# Binder design against the ELMO armadillo-like helical domain

The target is the ELMO armadillo-like helical domain-containing protein from Euteleostomi.

Target sequence: MHSVCFRHVCWDMLAFTLTAFLELMDHGIVSWDLISVSFIKQIAGYVNQPMVDVSILQRSLAILESMVLNSHSLYQRVAQETPVAQLIAHLQVSNQEIQTYAIALINALFLKTPEDRRQEMASTLAQKHLRGIILNHIIRGNRPVKAEMAHQLYVLQVLTFNLLEERMMTKMDPNDQASD

Starting binder: DDAAAAARFLQALMEIFDRYFVYGEDDPDDDDELFEEFAEDLERLAEEFAGDERLRNLFDRIWERLFRLRQ

A model of the two together, with the target as the first chain:
Amino acid sequence: MHSVCFRHVCWDMLAFTLTAFLELMDHGIVSWDLISVSFIKQIAGYVNQPMVDVSILQRSLAILESMVLNSHSLYQRVAQETPVAQLIAHLQVSNQEIQTYAIALINALFLKTPEDRRQEMASTLAQKHLRGIILNHIIRGNRPVKAEMAHQLYVLQVLTFNLLEERMMTKMDPNDQASD
Amino acid sequence: DDAAAAARFLQALMEIFDRYFVYGEDDPDDDDELFEEFAEDLERLAEEFAGDERLRNLFDRIWERLFRLRQ
Repeated sequence: MHSVCFRHVCWDMLAFTLTAFLELMDHGIVSWDLISVSFIKQIAGYVNQPMVDVSILQRSLAILESMVLNSHSLYQRVAQETPVAQLIAHLQVSNQEIQTYAIALINALFLKTPEDRRQEMASTLAQKHLRGIILNHIIRGNRPVKAEMAHQLYVLQVLTFNLLEERMMTKMDPNDQASD
Repeated sequence: DDAAAAARFLQALMEIFDRYFVYGEDDPDDDDELFEEFAEDLERLAEEFAGDERLRNLFDRIWERLFRLRQ
């Protein structure tokens, strides 16, 4: 009968521990150089697994975002362990909180991508149909877009619009010969 | 100092994470015992850092959320 093999109990303990990490991060009580590769791989693993509880997925996405925003070396490892395709896959589900955190992590990765690789990142996102997926699963969804999602979509729009502007300036360069 | 206390607290929390979630196979028959051990480890952590107001307040918030999920 009960509780000896409850997935719910195990998820609750994990959710509490991930929440503790998030509280440390939110209050600036993190020595980022102590974060191990094993920890990053485990957190990214929760994001990459198809059967992870929503509360674990949500917290894992938030932890990865915080790492990306606060440490260049952690950004590099998170980028290796968290394929953009998987983050985009999370947008295709009907959970706006997960969609919001997935976009927030995409935005953080984009922001931290070195300038000379941002066009490649943008091309990868376009190749994975990010804008079409957002349109179909978030904008045209049956639920109103909440304030935090609207913020993340605005950030994404700014990041991608800046790259479009750079492309337009390149095409306007009178010395740029279309030598293709 | 405050930086050393934060580093030790983070390290202890990562040790708890590794003990319960990264390494080892959970025995399904031990869920209540496992939760009791987890709670004891958190209480020891709270006692170790009780003198740091910042960390104590953080732990109290986490602990309150733990009880809320169990109730």

All the structures and binding outcomes described here were computed by models; none was measured in an experiment.

## Helix 2 at Phe38, helix 1 at Leu13

The first design put asparagine in place of Phe38, in the binder's helix 2. The swap was predicted to be very damaging to binding. In the parent, here the starting design, Phe38 lay against the target's Met13. With asparagine the model could not settle on a trustworthy pose, so there are no new contacts to read. A likely reason is that a small polar side chain is a poor partner for greasy Met13. The parent was kept.

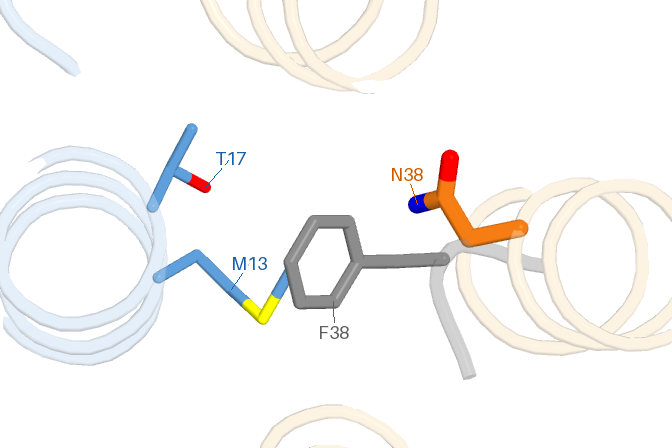
Asparagine in place of the binder's Phe38, with the old side chain in gray, the new one in orange and the target's Met13 and Thr17 in blue. In every panel, a dashed line is a polar contact in that particular model; a bond that most other predictions lack is treated as absent in the text.

The next design combined arginine in place of Leu13, in helix 1, with lysine in place of Arg70, near the end of helix 3. Computed binding went down sharply, and the parent stayed. Leu13 had rested on the target's Ala20 and Phe21, while Arg70 had formed a salt bridge with the target's Asp12. No reliable pose came back for the pair. Charge placed against Ala20 and Phe21 probably costs binding, but the two swaps were never separated.

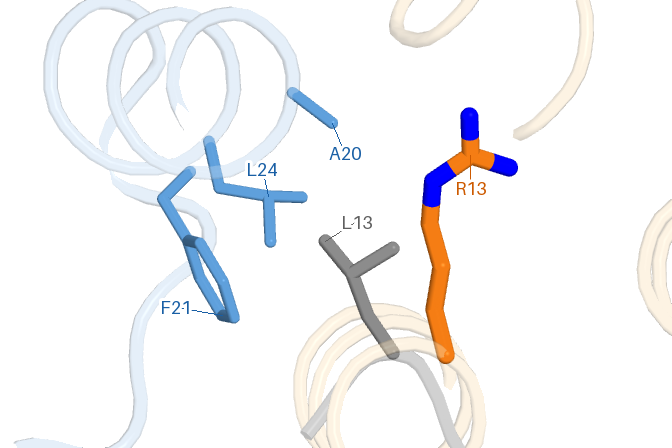
Arginine in place of the binder's Leu13, laid onto the earlier design's pose, with the target's Ala20, Phe21 and Leu24.

## Helix 3 at positions 67 and 62

Leucine in place of Phe67, in helix 3, was predicted to be helpful, and it was carried forward. Neither side chain had a lasting contact with the target. The visible changes were in helix 1, where the binder's Gln11 now reached the target's Leu34 and Met14 reached Ser36. Those contacts do not show how a change at position 67 would bring them about.

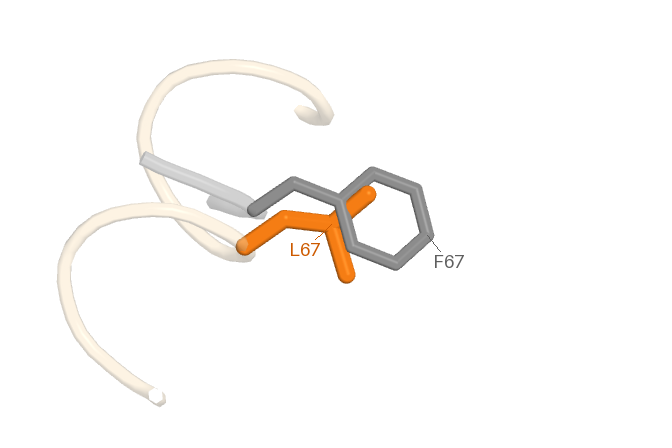
Leucine in place of the binder's Phe67, with no target residue close enough to be drawn.

On that new parent, methionine in place of Ile62 was predicted to be tolerated, with computed binding about level, and it was not adopted. Ile62, also in helix 3, had touched the target's Phe16, Thr19, Ala20 and Glu23. Methionine kept Phe16 and Ala20 but lost the other two. Both side chains are nonpolar and similar in bulk, which may be why so little changed.

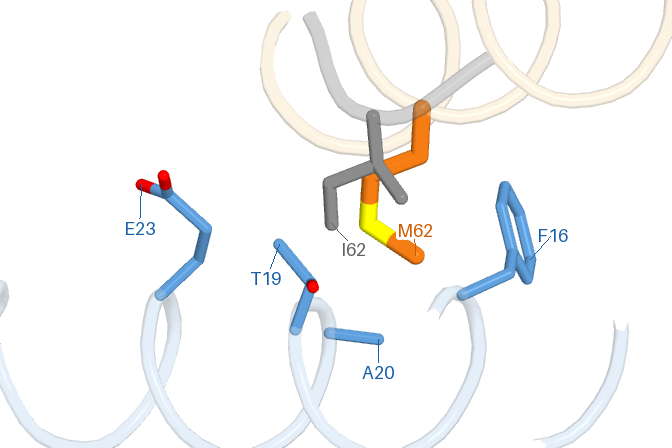
Methionine in place of the binder's Ile62, with the target's Phe16, Thr19, Ala20 and Glu23.

## Helix 1 at Met14, helix 2 at Phe38

Glutamate in place of Met14, in helix 1, was predicted to be severely harmful, so methionine remained. Met14 had nestled among the target's Phe21, Ile35, Ser36 and Phe39; glutamate held on to Phe39 alone. Nearby, the binder's Gln11 lost Leu34, Phe17 lost Phe21 and Tyr20 lost Met13, while Leu10 gained Leu24 and Arg65 gained Phe16. The likely problem is a charged group replacing a nonpolar one without finding a polar partner.

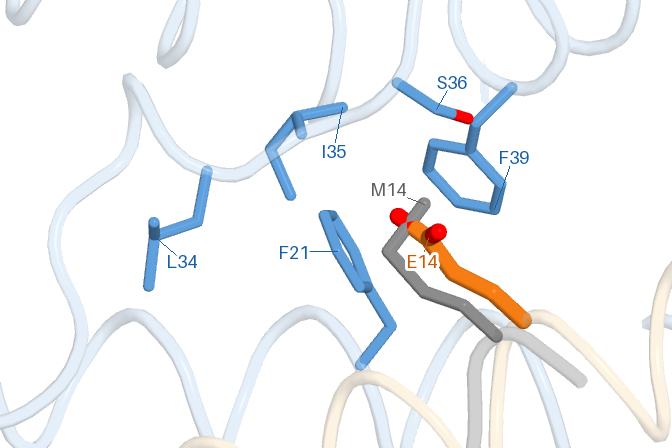
Glutamate in place of the binder's Met14, with the target's Phe21, Leu34, Ile35, Ser36 and Phe39.

Asparagine in place of Phe38 then came up again, now alongside Leu67. Once more it was predicted to be very damaging, and the parent was unchanged. Phe38 now contacted the target's Phe16 as well as Met13, and with asparagine the pose again became unreliable. Losing an aromatic surface beside two nonpolar residues is the probable cause.

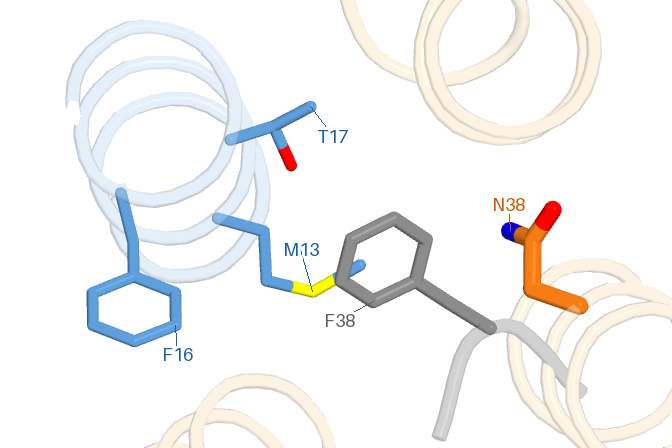
Asparagine in place of the binder's Phe38, in the design carrying Leu67, with the target's Met13, Phe16 and Thr17.

## Helix 3 from Arg54 to Leu66, and helix 1 at Phe17

Three helix 3 swaps were made together: glycine in place of Arg54, asparagine in place of Leu58 and phenylalanine in place of Leu66. Computed binding went down clearly, and none was kept. Glycine gave up Arg54's contact with the target's Ile29. Asparagine lost Leu58's contacts with Glu23 and Leu24, leaving only a faint touch on His27. Phe66, by contrast, kept Phe16 and added Asp12 and Met13. The lost contacts at 54 and 58 probably outweighed that gain, though the individual shares are unknown.

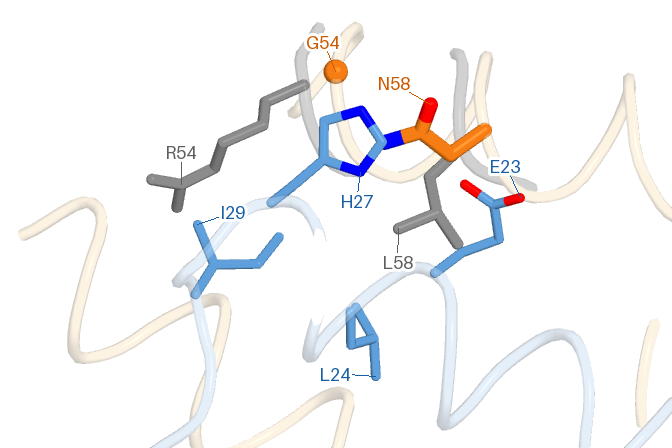
Asparagine in place of the binder's Leu58 and glycine in place of Arg54, with the target's Glu23, Leu24, His27 and Ile29.

The next design joined tyrosine in place of Phe17, in helix 1, serine in place of Asp30, in the loop between helices 1 and 2, and phenylalanine in place of Leu58. Together they were predicted to be advantageous, and all three were carried forward. Tyr17 stayed against the target's Leu14, Thr17, Phe21, Phe39 and Gln42; it lost Ile43 but gained a hydrogen bond to Tyr46. Phe58 kept Glu23 and Leu24 and added Ala20. Position 30 had no lasting target contact before or after.

Elsewhere, the binder's Arg65 and Leu69 gained Phe16, while Gln11 lost Leu34, Met14 lost Ser36 and the backbone of Phe21 lost its hydrogen bond to Gln42. The added hydroxyl and the larger aromatic ring plausibly helped, but the trio cannot be divided.

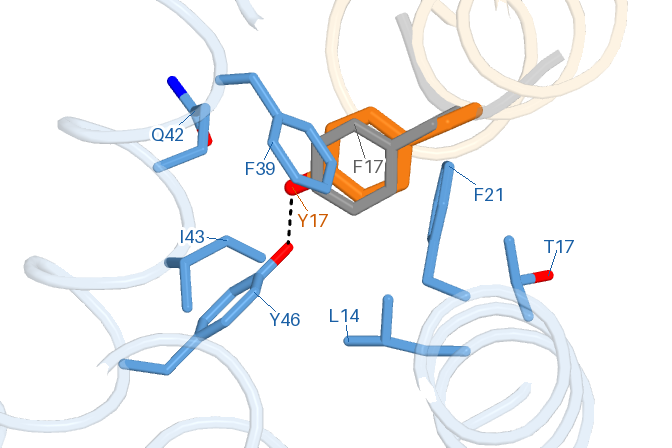
Tyrosine in place of the binder's Phe17, with the target's Leu14, Thr17, Phe21, Phe39, Gln42, Ile43 and Tyr46.

## Helix 3 at positions 62, 65 and 61, with helix 2 and Phe9

Valine in place of Ile62 was paired with tryptophan in place of Arg65, both in helix 3. The pair was predicted to be harmful, and the parent held. Valine kept the target's Phe16 but lost Glu23. Trp65 kept Phe16, gave up Thr19 and took on Asp12 and Met13, while the binder as a whole settled into a different pose. Tryptophan's bulk may have forced that shift, although valine was present too.

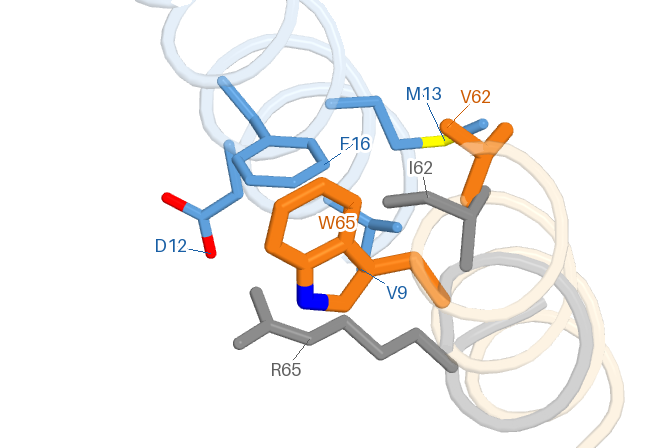
Tryptophan in place of the binder's Arg65 and valine in place of Ile62, with the old binder laid onto the new pose and the target's Val9, Asp12, Met13 and Phe16.

Tryptophan in place of Phe38 was then tried with glycine in place of Arg61, in helix 3. This design was predicted to be damaging, and neither swap was kept. Trp38 touched the same Met13 and Phe16 as Phe38 had. Gly61 lost both the hydrogen bond and the packing that Arg61 had made with the target's His27. Around helix 1, Leu10 exchanged Ser31 for Val30 and Ile35, Leu13 lost Ala20, Met14 lost Ile35, and Tyr17 gained a hydrogen bond to Gln42. The missing arginine side chain is a plausible cause, but tryptophan was not tested alone.

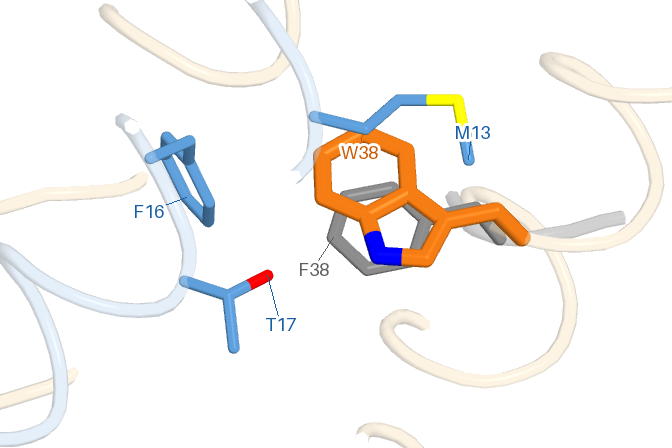
Tryptophan in place of the binder's Phe38, with the target's Met13, Phe16 and Thr17.

Asparagine in place of Phe38 returned by itself, this time alongside Tyr17, Ser30 and Phe58. It was again predicted to be strongly harmful, and phenylalanine stayed. The contacts at stake were still Met13 and Phe16, and the model again gave no dependable pose. The poor match between a polar amide and this nonpolar patch probably persists despite the changes elsewhere.

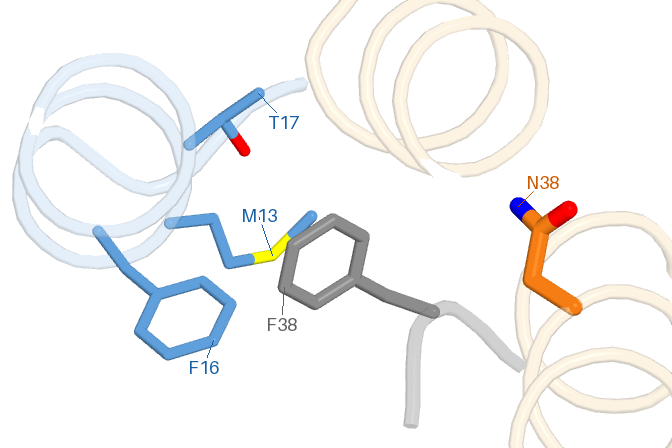
Asparagine in place of the binder's Phe38, laid onto the earlier design's pose, with the target's Met13, Phe16 and Thr17.

Leucine was next placed at two positions at once, in place of Phe9, in helix 1, and in place of Phe38. Computed binding went down by a large margin, and the parent remained. Phe9 had sat on the target's Leu24, and Phe38 on Met13 and Phe16; no trustworthy pose emerged for the double swap. Leucine is nonpolar but lacks an aromatic ring, so lost ring contact may be to blame at either position or both.

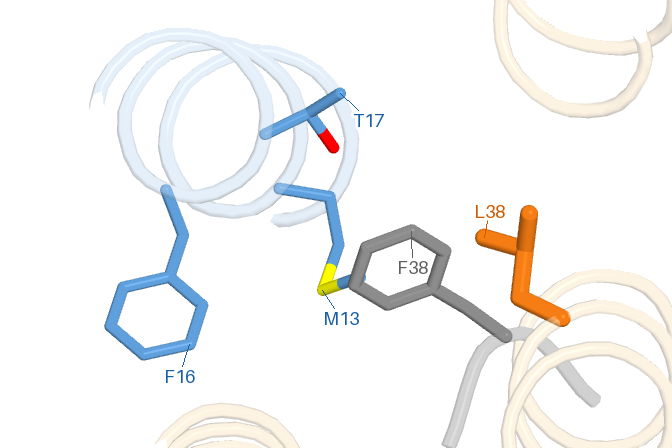
Leucine in place of the binder's Phe38, with the target's Met13, Phe16 and Thr17.

## The middle of helix 1: position 14

Alanine in place of Met14 was predicted to be highly damaging and was not adopted. Met14 had contacted the target's Phe21, Ile35 and Phe39. Alanine kept only Phe39, its backbone formed a hydrogen bond to Gln42, and the binder's pose changed. The short side chain probably leaves too much of the surface uncovered.

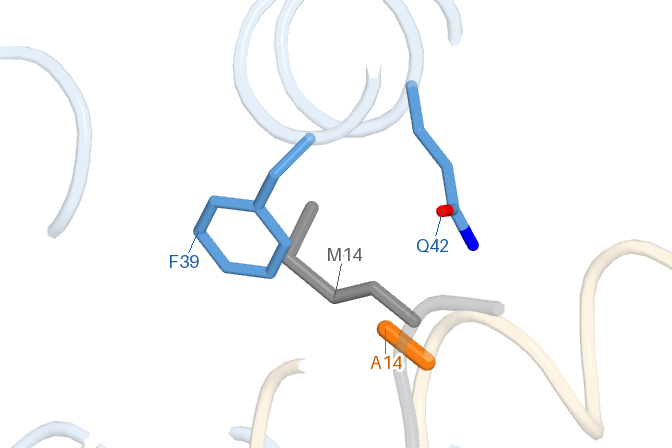
Alanine in place of the binder's Met14, with the old binder laid onto the new pose and the target's Phe39 and Gln42.

Glutamate in place of Met14 was then revisited on the parent with Tyr17, Ser30 and Phe58. This time it was predicted to be advantageous, and it was carried forward. Glu14 kept the target's Phe21 and Ile35, lost Phe39, and its side chain formed hydrogen bonds to both the backbone and the side chain of Ser36. Leu10 gained Met25, Val30 and Ile35 but lost Ser31; Leu13 lost Ala20 and Ile62 lost Glu23. The polar partner missing from the earlier attempt probably made the difference, though which background change allowed it is unknown.

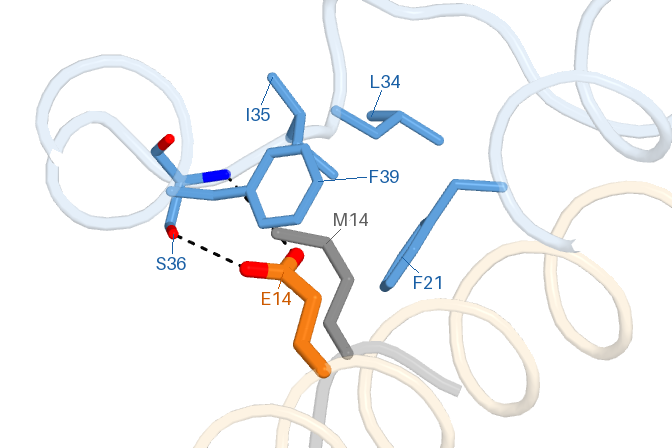
Glutamate in place of the binder's Met14, in the design carrying Tyr17, with the target's Phe21, Leu34, Ile35, Ser36 and Phe39.

## The first loop, the end of helix 3 and the outer contacts

Phenylalanine in place of Asp26, in the loop after helix 1, was combined with isoleucine in place of Leu69, near the end of helix 3. The pair was predicted to be helpful, and both were carried forward. Position 26 made no lasting target contact with either residue, and Ile69 touched the same Asp12 and Phe16 as Leu69 had. Ile62 regained Glu23 and Arg65 regained Thr19. These modest changes do not explain the gain or show which swap mattered.

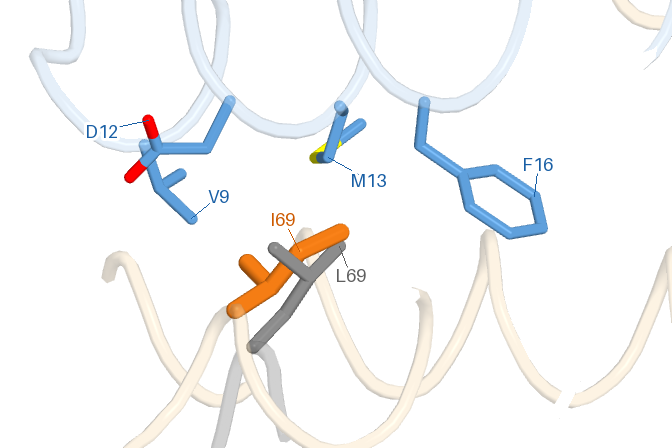
Isoleucine in place of the binder's Leu69, with the target's Val9, Asp12, Met13 and Phe16.

Aspartate in place of Tyr23, at the end of helix 1, was predicted to be severely damaging, so tyrosine was retained. Tyr23 had only brushed the target's Val4, yet aspartate left the model without a reliable pose. So slight a contact does not account for so large a drop.

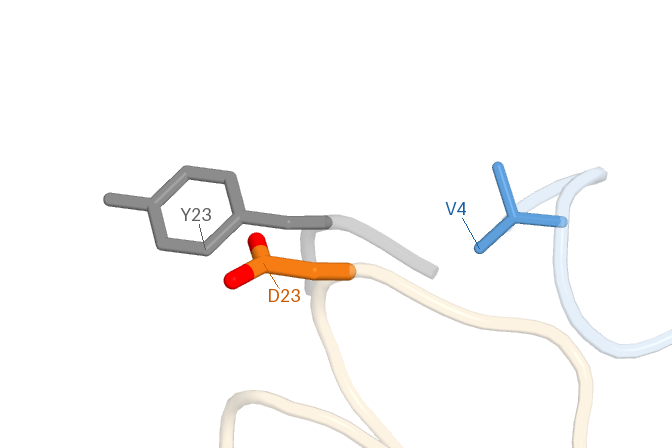
Aspartate in place of the binder's Tyr23, laid onto the earlier design's pose, with the target's Val4.

Valine was then introduced at three places together: in place of Phe35 in helix 2, and of Arg54 and Leu66 in helix 3. Computed binding went down heavily, and the parent stood. Phe35 had made only a glancing contact with the target's Met13, Arg54 had covered Ile29, and Leu66 had covered Phe16. No dependable pose was found. Valine is smaller than all three residues it replaced, so lost coverage is a reasonable guess, with no way to apportion it.

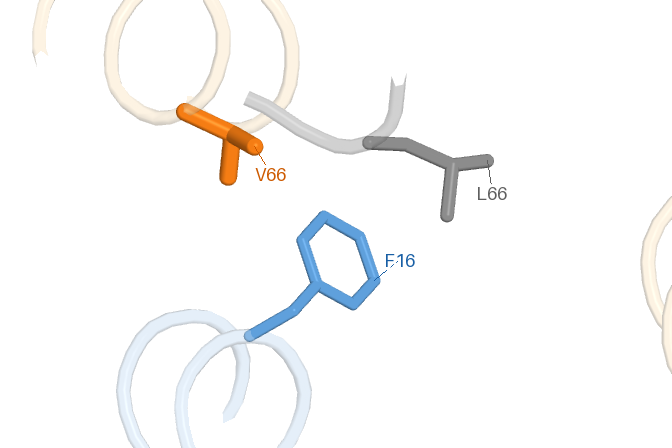
Valine in place of the binder's Leu66, laid onto the earlier design's pose, with the target's Phe16.

The best design overall was therefore the one carrying Glu14, Tyr17, Phe26, Ser30, Phe58, Leu67 and Ile69. It is predicted to bind far better than the starting binder, with a confidently modelled interface.

Final binder: DDAAAAARFLQALEEIYDRYFVYGEFDPDSDDELFEEFAEDLERLAEEFAGDERLRNFFDRIWERLLRIRQ

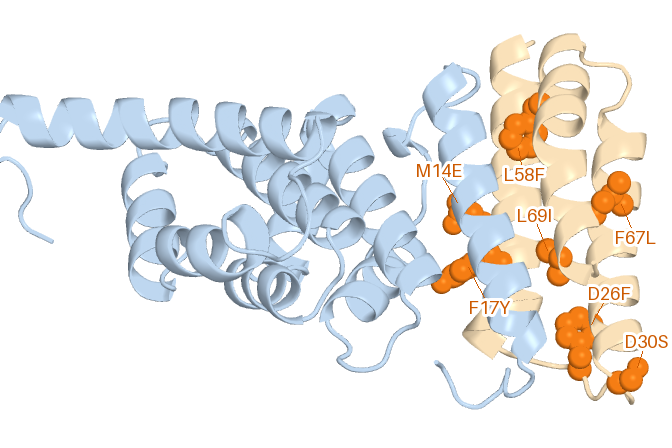
The whole final complex, with the target in pale blue, the binder in pale orange and the side chains that differ from the start as orange spheres.

## What this target wants from a binder

The predictions favor a largely nonpolar binder face with polar groups where the target can answer them. In helix 1, Phe9, Leu10 and Leu13 cover the target's Leu24, Phe21 and their neighbors. In helix 2, Phe38 meets Met13 and Phe16. Asparagine there failed in every background tried. Leucine and tryptophan appeared only in losing pairs, so phenylalanine is the safest choice, not a proven necessity.

Position 17 suits a large aromatic residue. Tyrosine adds a modelled hydrogen bond to Tyr46, though its benefit was never separated from those of Ser30 and Phe58. Position 14 depends on context: glutamate was favored only where it reached Ser36, methionine served before that, and alanine was too small.

In helix 3, the predictions favor a nonpolar residue at 58, with phenylalanine part of a winning group and asparagine part of a losing one. Position 62 accepts isoleucine or methionine. Arg61 and Arg65 suit the target's Glu23, to which both form salt bridges in the final model, and Arg61 also bonds to His27. Replacing either coincided with a loss, but always beside another swap. The same doubt covers Arg54 over Ile29 and Leu66 over Phe16.

What to avoid is a polar side chain against Met13 and Phe16, a charge near Ala20 and Phe21 (a lesson drawn from one paired test), and aspartate at position 23. Positions away from the target matter too: leucine at 67 was predicted to help by itself without touching it, for reasons the contacts leave open.